Biochemist: The target is the plasmid maintenance system killer protein from Rhodospirillales.

Target sequence: MINTYKNAKTRKVHETGEPKGSKGLDGERAARVLDILDAADGLNALPVLASYRVHKLKGDRDGQWSITVNLPWTVCFMPTDQGWDDVEITDYHKG

Starting nanobody: DVQLQASGGGSVQAGGSLRLSCVASQNILNFIVMGWYRQVPGSQRERVALIGSKKAIYAGSVEGRFTISRDNAKNSIYLQMNNLKPEDSAVYYCRATGDKLYWGQGTQVTVSS

In silico complex, binder last:
């Protein structure tokens, strides 16, 4: 379950499926990824398909995890005992 | 392709109840998430309720009054709406999340005071 969004833009993409100014973002796919994340009960419930590339992040985002939307766009989030915090659609790879 | 048929809308007085149904053309075990959204003209669609494999999630404005459920044998989800209020008036859409987003046609709910 998503507890918090990092920003209002991420929440609006989830609600509408529209990219909301994020150039190249597949807004419909982003909404699907966010639905999957919202319904998941823990990390073990996340999809294992290679295209999602679910993995733990390192460095400046240590403790966060990511799910791929459409490269370079990802959903980043912080797992907690009560769900997912700071859910954010971002291009963290600068690519 | 996936088709979703929503039904059960109508007009009720405040405090009344309605039950919405959404029937999928495929086995709903093929979907990761299903749910209900609603839209008032001139506004964005808003999430009302989602149901995944293990639990349901509700918008705060409907929690305690609405209940989402699924019946895998009937390829259906339902929204039981109790203690309806005029602000619940909207077109209600069912949505299924699979390899893409699938939307049903809307069903109108009108709650009069």
């Amino acid at each position: 379950m998503i507890n918090t969004y990092k920003n209002a833009k991420t929440r609006k993409v989830h609600e509408t499926g529209e990219p909301k100014g994020s150039k190249g973002l597949d807004g419909e796919r982003a909404a699907r990824v966010l639905d999957i994340l919202d319904a998941a009960d823990g990390l073990n419930a996340l999809p294992v398909l290679a295209s999602y590339r679910v993995h733990k992040l390192k460095g400046d985002r240590d403790g966060q995890w990511s799910i791929t939307v459409n490269l370079p766009w990802t959903v980043c989030f912080m797992p907690t005992d009560q769900g997912w915090d700071d859910v954010e659609i971002t291009d963290y790879h600068k690519g | 392709d996936v088709q979703l048929q929503a039904s059960g809308g109508g007009s009720v007085q405040a405090g009344g109840s309605l039950r919405l149904s959404c029937v999928a053309s495929q086995n709903i075990l093929n979907f990761i998430v299903m749910g209900w959204y609603r839209q008032v003209p001139g506004s964005q669609r808003e999430r009302v309720a989602l149901i995944g494999s293990k639990k349901a999630i509700y918008a705060g404005s409907v929690e305690g009054r609405f209940t989402i459920s699924r019946d895998n044998a009937k390829n259906s989800i339902y929204l039981q709406m109790n203690n309806l209020k005029p602000e619940d008036s909207a077109v209600y859409y069912c949505r299924a999340t699979g390899d893409k987003l699938y939307w049903g046609q809307g069903t109108q709910v009108t709650v009069s005071s």

Structural biologist: Every structure and binding outcome here is predicted, not measured.

Biochemist: Numbering sequentially along each chain, take the nanobody's Thr97 to Val and Lys100 to Arg, both in CDR3. Do they help or hurt?

Structural biologist: The starting design has no reliable pose, so neither has a known partner. The pair is predicted to hurt. The variant doesn't settle on the target either, leaving no contacts to explain why. The starting design remains the parent, the one we build on.

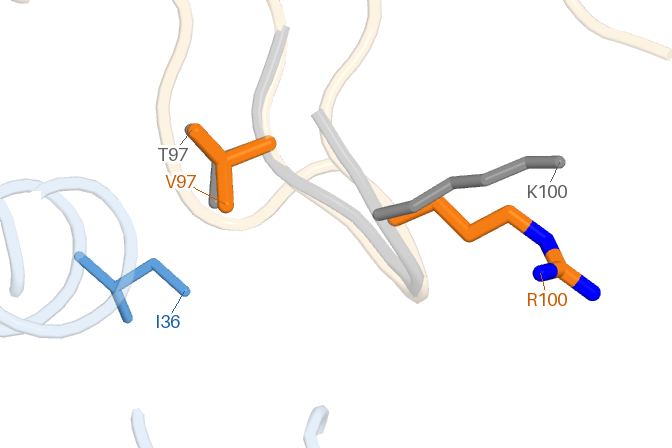
Thr97 to Val and Lys100 to Arg near target Ile36, with old side chains gray, new ones orange and target residues blue. Only one of the repeated predictions is pictured each time, with dashes for its possible hydrogen bonds; only those that persist from model to model count as bonds in the text.

Biochemist: How would you classify Ile57 to Lys, in CDR2?

Structural biologist: Ile57 has no defined contacts either. The prediction is affinity-enhancing. A pose emerges in which Lys57 lies against the target's Met1, Ala39 and Asp41, hydrogen-bonds to the Ala40 backbone and forms a salt bridge with Asp41. A long, positive side chain probably suits this acidic patch. This becomes the parent.

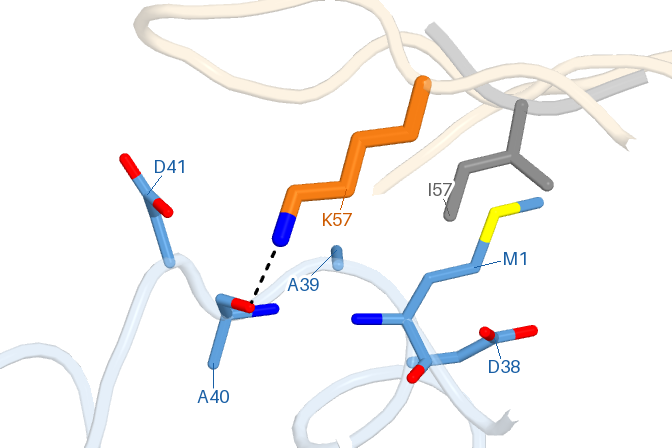
Ile57 to Lys, with target Met1, Asp38, Ala39, Ala40 and Asp41.

Biochemist: If I change nearby Lys55 to Tyr, does binding go down?

Structural biologist: Lys55 also forms a salt bridge with target Asp41. No, predicted binding holds steady. The pose shifts, and Tyr55 rests on target Ala39. Lys57 trades Asp41 for the target's Asp38 and Ile2 backbone. The binder's Leu101 reaches target Glu28, while its Arg47 and Leu50 leave Asp38. Gains and losses seem to cancel, and the parent stays.

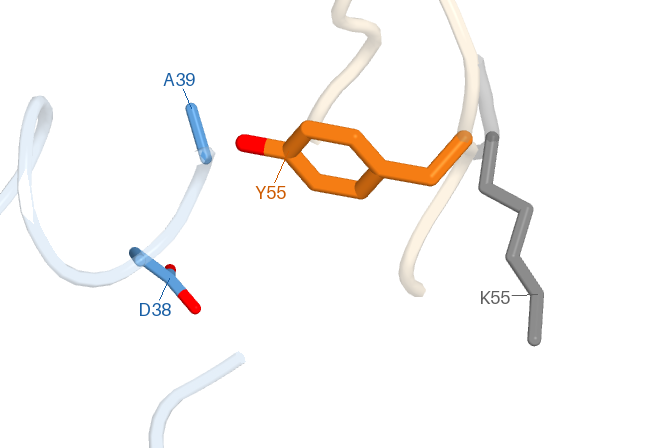
Lys55 to Tyr, with target Asp38 and Ala39.

Biochemist: Does Leu29 to Ser, in CDR1, help or hurt?

Structural biologist: Leu29 has no lasting contact with the target. Neither, by the prediction. Ser29 makes none either, which probably explains the indifference. We keep Leu29.

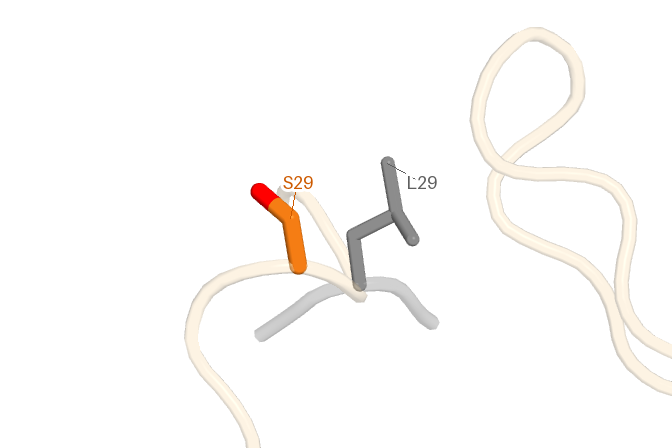
Leu29 to Ser, with no target residue near enough to show.

Biochemist: Is Asp99 to Ser, in CDR3, affinity-enhancing, affinity-reducing or neutral?

Structural biologist: Asp99 only grazes target Arg32. The mutation is predicted to be neutral. Ser99 hydrogen-bonds to Arg32 through its backbone, but that brings no clear benefit, so it isn't kept.

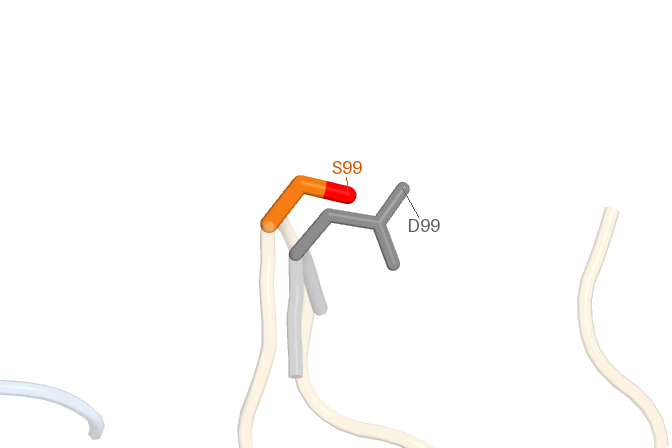
Asp99 to Ser, with no target residue in view.

Biochemist: Would Tyr58 to Phe, in CDR2, lower binding?

Structural biologist: Tyr58 just brushes target Met1. No, modelled binding is about the same. Phe58 brushes Met1 too, suggesting that the hydroxyl contributes little. The parent is unchanged.

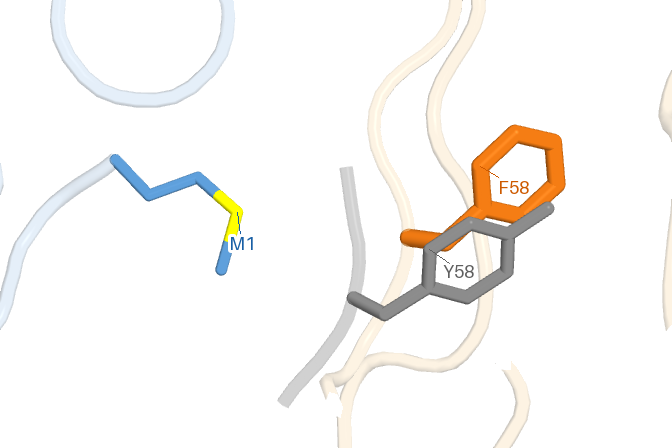
Tyr58 to Phe, beside target Met1.

Biochemist: And Gly98 to Trp, in CDR3: help or harm?

Structural biologist: Gly98 makes only glancing contact with target Arg32. It's predicted to help. The Trp98 backbone hydrogen-bonds to Arg32, and the binder's Trp103 bonds to the target's Glu15 backbone, though Leu101 leaves target Ala31. Since the new bond at 98 uses the main chain, I suspect replacing flexible glycine helps by shaping the loop. This is the new parent.

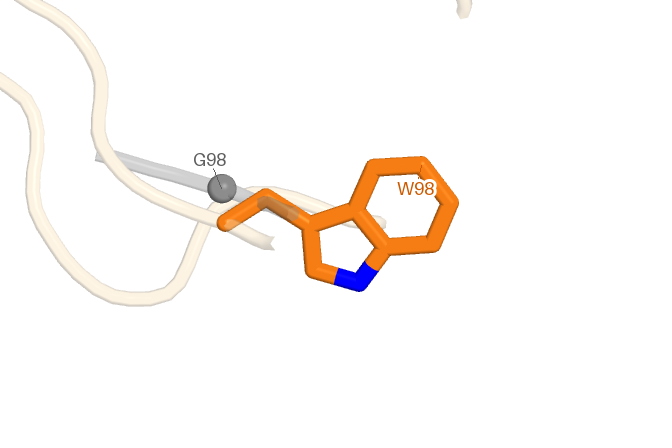
Gly98 to Trp, with no target residue close enough to draw.

Biochemist: How do you classify Tyr58 to Ile?

Structural biologist: Tyr58 still only skims target Met1. The mutation is computed to be affinity-reducing. Ile58 makes no stable contact, and the binder's Gln44, Arg47 and Leu101 lose the target's Arg11, Met1 and Thr16, respectively. Since Phe was tolerated, an aromatic ring may support the surrounding binding surface. We keep Tyr58.

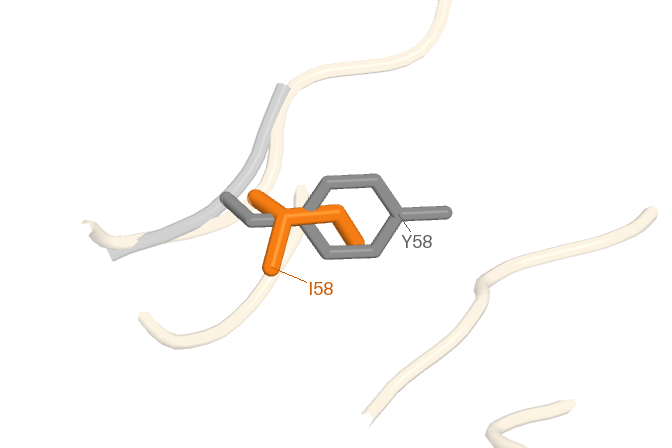
Tyr58 to Ile, shown without target residues because none is near.

Biochemist: If I introduce Lys55 to Tyr in this parent, does binding drop?

Structural biologist: Here Lys55 both leans on target Asp41 and forms a salt bridge with it. Yes, predicted binding drops, and the variant has no dependable pose. Losing the charge pair may matter, but the same mutation was neutral before Trp98, so its effect seems to depend on context. Lys55 stays.

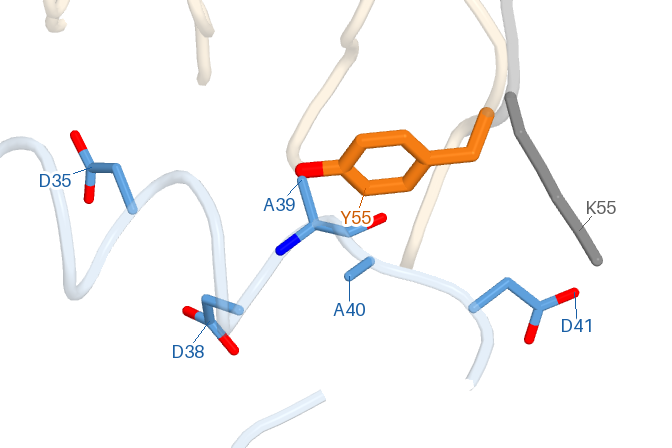
Lys55 to Tyr, overlaid on the parent's pose with target Asp35, Asp38, Ala39, Ala40 and Asp41.

Biochemist: Does Trp98 to Phe help or hurt?

Structural biologist: Trp98 holds target Arg32 through a backbone hydrogen bond. The model says it hurts. Phe98 hardly reaches Arg32, the binder's Trp103 loses its bond to target Glu15, and Leu101 moves from target Thr16 back to Ala31. That resembles the glycine version, so perhaps the larger indole is needed to position the loop. Trp98 stays.

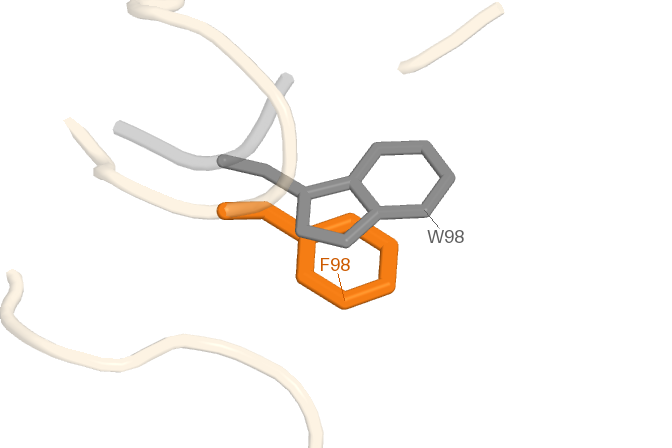
Trp98 to Phe, with no target residue within drawing range.

Biochemist: Which class does Leu50 to Ile, in CDR2, fall into?

Structural biologist: Leu50 sits against target Asp38. The prediction is affinity-reducing. Ile50 touches both Asp38 and Ala39, but the binder's Ile32, Lys57 and Leu101 lose their packing against the target's Arg32, Ala39 and Thr16, respectively. Its shape may disturb how the rest of the binder seats, so a local gain needn't help overall. The parent stands.

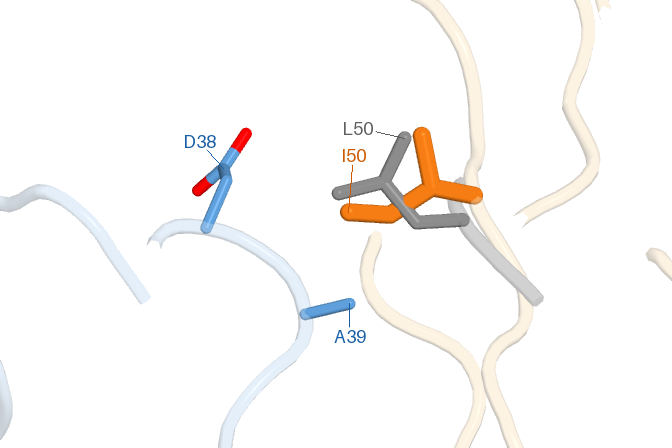
Leu50 to Ile, with target Asp38 and Ala39.

Biochemist: Does binding go down with Lys57 to Tyr?

Structural biologist: Lys57 lies along the target's Met1, Ala39 and Asp41, with a salt bridge to Asp41. Yes, it's predicted to fall sharply. No convincing pose remains, as with the original isoleucine. A neutral ring presumably can't replace a flexible, charged side chain beside these aspartates. We keep Lys57.

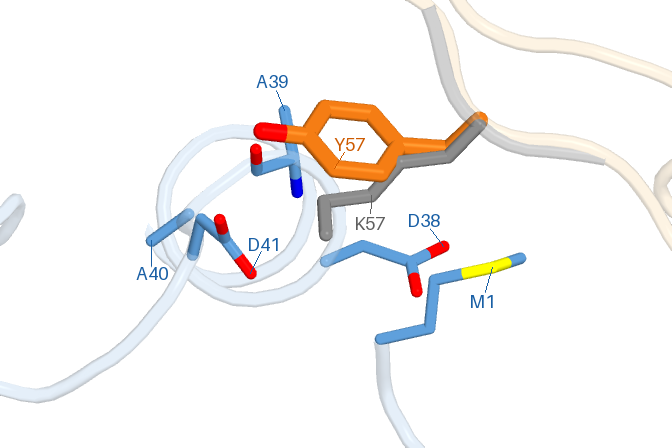
Lys57 to Tyr, overlaid on the parent's pose with target Met1, Asp38, Ala39, Ala40 and Asp41.

Biochemist: Do Leu50 to Thr and Asp99 to Ala together help or hurt?

Structural biologist: Leu50 contacts target Asp38, and in this parent the Asp99 backbone bonds to target Arg32. They're predicted to help a great deal. Thr50 has no persistent contact, while Ala99 keeps the backbone bond. The pose shifts: the binder's Tyr37 meets target Glu15, and Gln44 exchanges target Arg11 for Lys20. The binder's Ile32 and Val33 leave target Arg32 and Ala39.

Smaller side chains may allow a better seating, but neither mutation appears alone, so I can't divide the credit. Both go into the new parent.

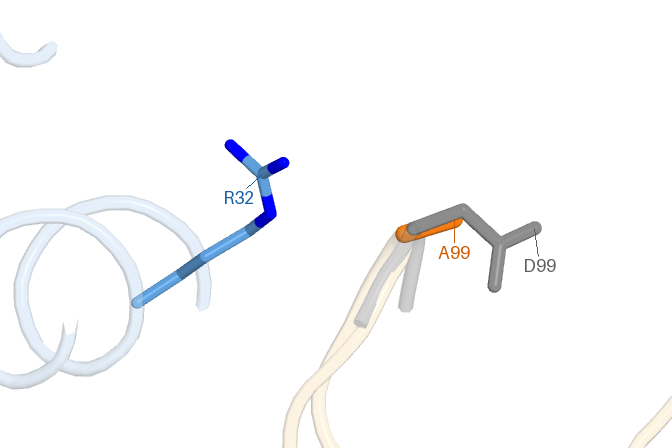
Asp99 to Ala, one of this variant's mutations, with target Arg32.

Biochemist: Classify Ile32 to Arg, in CDR1, combined with Thr97 to Ser.

Structural biologist: The binder's Ile32 touches target Ile36. Thr97 nestles against the target's Arg32 and Asp35 and hydrogen-bonds to Asp35. The pair is computed to be neutral. The binder's new arginine still reaches Ile36, and Ser97 keeps both interactions with Asp35, though positions 97 and 98 lose their hold on target Arg32. The retained hydroxyl may preserve what matters most at 97. Neither mutation is kept.

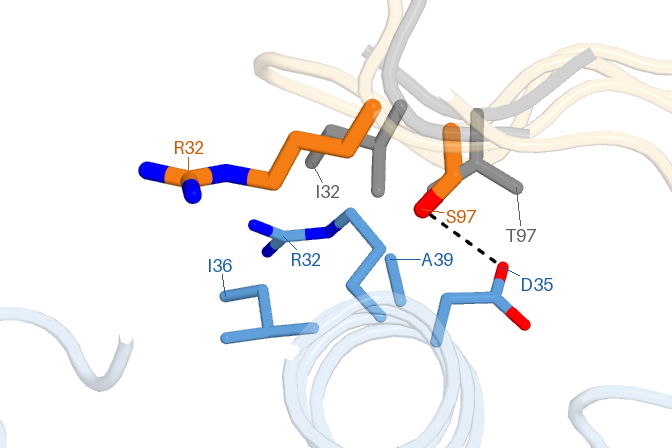
Ile32 to Arg and Thr97 to Ser, with the target's Arg32, Asp35, Ile36 and Ala39.

Biochemist: If I change Arg95 to Lys and Leu101 to Phe, both in CDR3, does binding weaken?

Structural biologist: Arg95 hydrogen-bonds to the backbone of target His14 and Glu15 and forms a salt bridge with Asp35. Leu101 rests on target Ala31 and Arg32. Yes, modelled binding drops steeply, and no reliable pose survives. Lysine keeps the charge but lacks arginine's broad array of hydrogen-bond donors, and phenylalanine may crowd the helix. Either could be responsible. The parent stays.

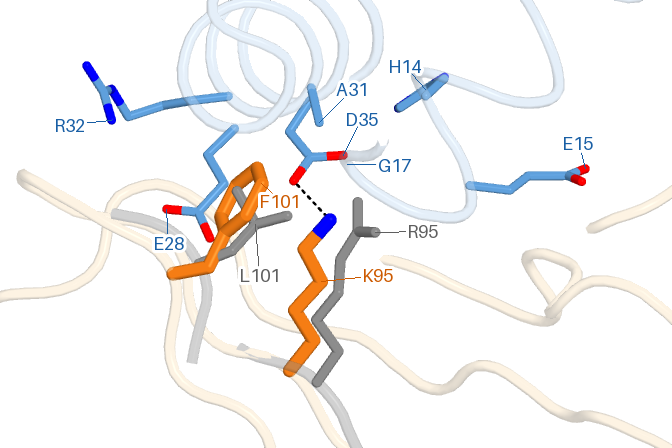
Arg95 to Lys and Leu101 to Phe, with target His14, Glu15, Gly17, Glu28, Ala31, Arg32 and Asp35.

Biochemist: Do Lys55 to Val and Lys57 to Val help or hurt?

Structural biologist: Both lysines now touch target Met1, and Lys57 also bonds to the Ile2 backbone and pairs with Asp38. The combination is predicted to hurt. Val55 makes no lasting contact and Val57 only grazes Met1, while the binder's Trp98 and Leu101 lose target Arg32. Losing the reach and charge of Lys57 would fit the Ile and Tyr results there, though Val55 may contribute. Neither carries forward.

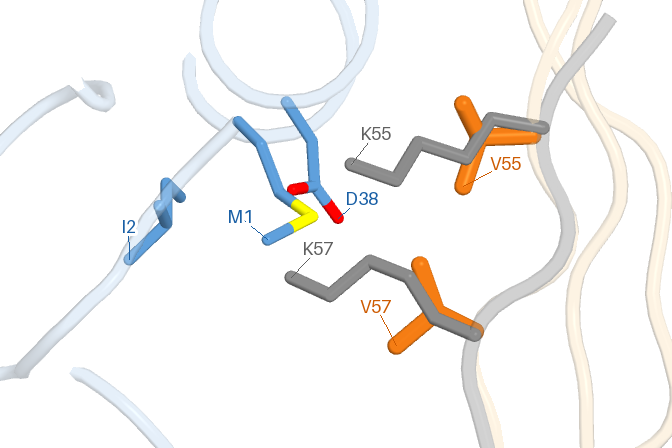
Lys55 to Val and Lys57 to Val, with target Met1, Ile2 and Asp38.

Biochemist: How would you classify Ser53 to Lys, in CDR2, together with Lys55 to Tyr?

Structural biologist: Ser53 has no regular partner on the target, and Lys55 lies against Met1. The pair is predicted to be affinity-enhancing. Lys53 remains without a partner, Tyr55 settles on target Ala39, and the binder's Trp103 gains contact with target Thr16. Lys55 has no salt bridge to give up in this parent, which may favor the ring. But Tyr55 alone was neutral or harmful in earlier parents, and Lys53 may matter too. Both are kept.

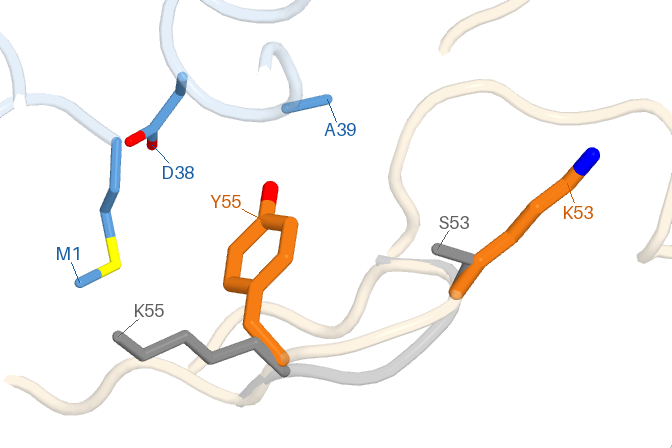
Ser53 to Lys and Lys55 to Tyr, with target Met1, Asp38 and Ala39.

Biochemist: Which design comes out best overall?

Structural biologist: That one, carrying Thr50, Lys53, Tyr55, Lys57, Trp98 and Ala99. It's predicted to bind far better than the start, with a confidently modelled interface.

Final sequence: DVQLQASGGGSVQAGGSLRLSCVASQNILNFIVMGWYRQVPGSQRERVATIGKKYAKYAGSVEGRFTISRDNAKNSIYLQMNNLKPEDSAVYYCRATWAKLYWGQGTQVTVSS

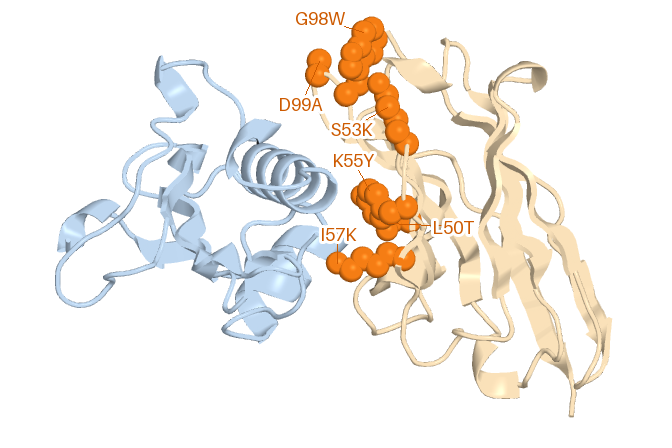
The final complex, with the target pale blue, the binder pale orange and side chains that differ from the start as orange spheres.

Biochemist: So what does this target want from a binder?

Structural biologist: The predictions favor positive side chains at its aspartates. Lys57 pairs with target Asp38 beside the N-terminus, and Arg95 links target Asp35 to the His14 and Glu15 backbone. A hydroxyl at 97 also bonds to Asp35. The backbones of Trp98 and Ala99 hold target Arg32, with tryptophan preferred over glycine or phenylalanine at 98.

Around these, the models favor close packing along the target's helices: binder Ile32 on Ile36, Val33 on Asp35, Tyr55 on Ala39, and Leu101 on Ala31 and Arg32. From the framework, Tyr37 and Arg47 meet target Glu15, Gln44 meets Lys12 and Lys20, and Trp103 meets Thr16. Position 58 seems to want an aromatic ring, and Thr50 with Ala99 is favored as a pair.

The predictions argue against uncharged replacements for Lys57, isoleucine at 50 or 58, and combining Lys95 with Phe101. They favor Tyr55 only in the later pose and alongside Lys53, so it shouldn't be assumed to help in another background.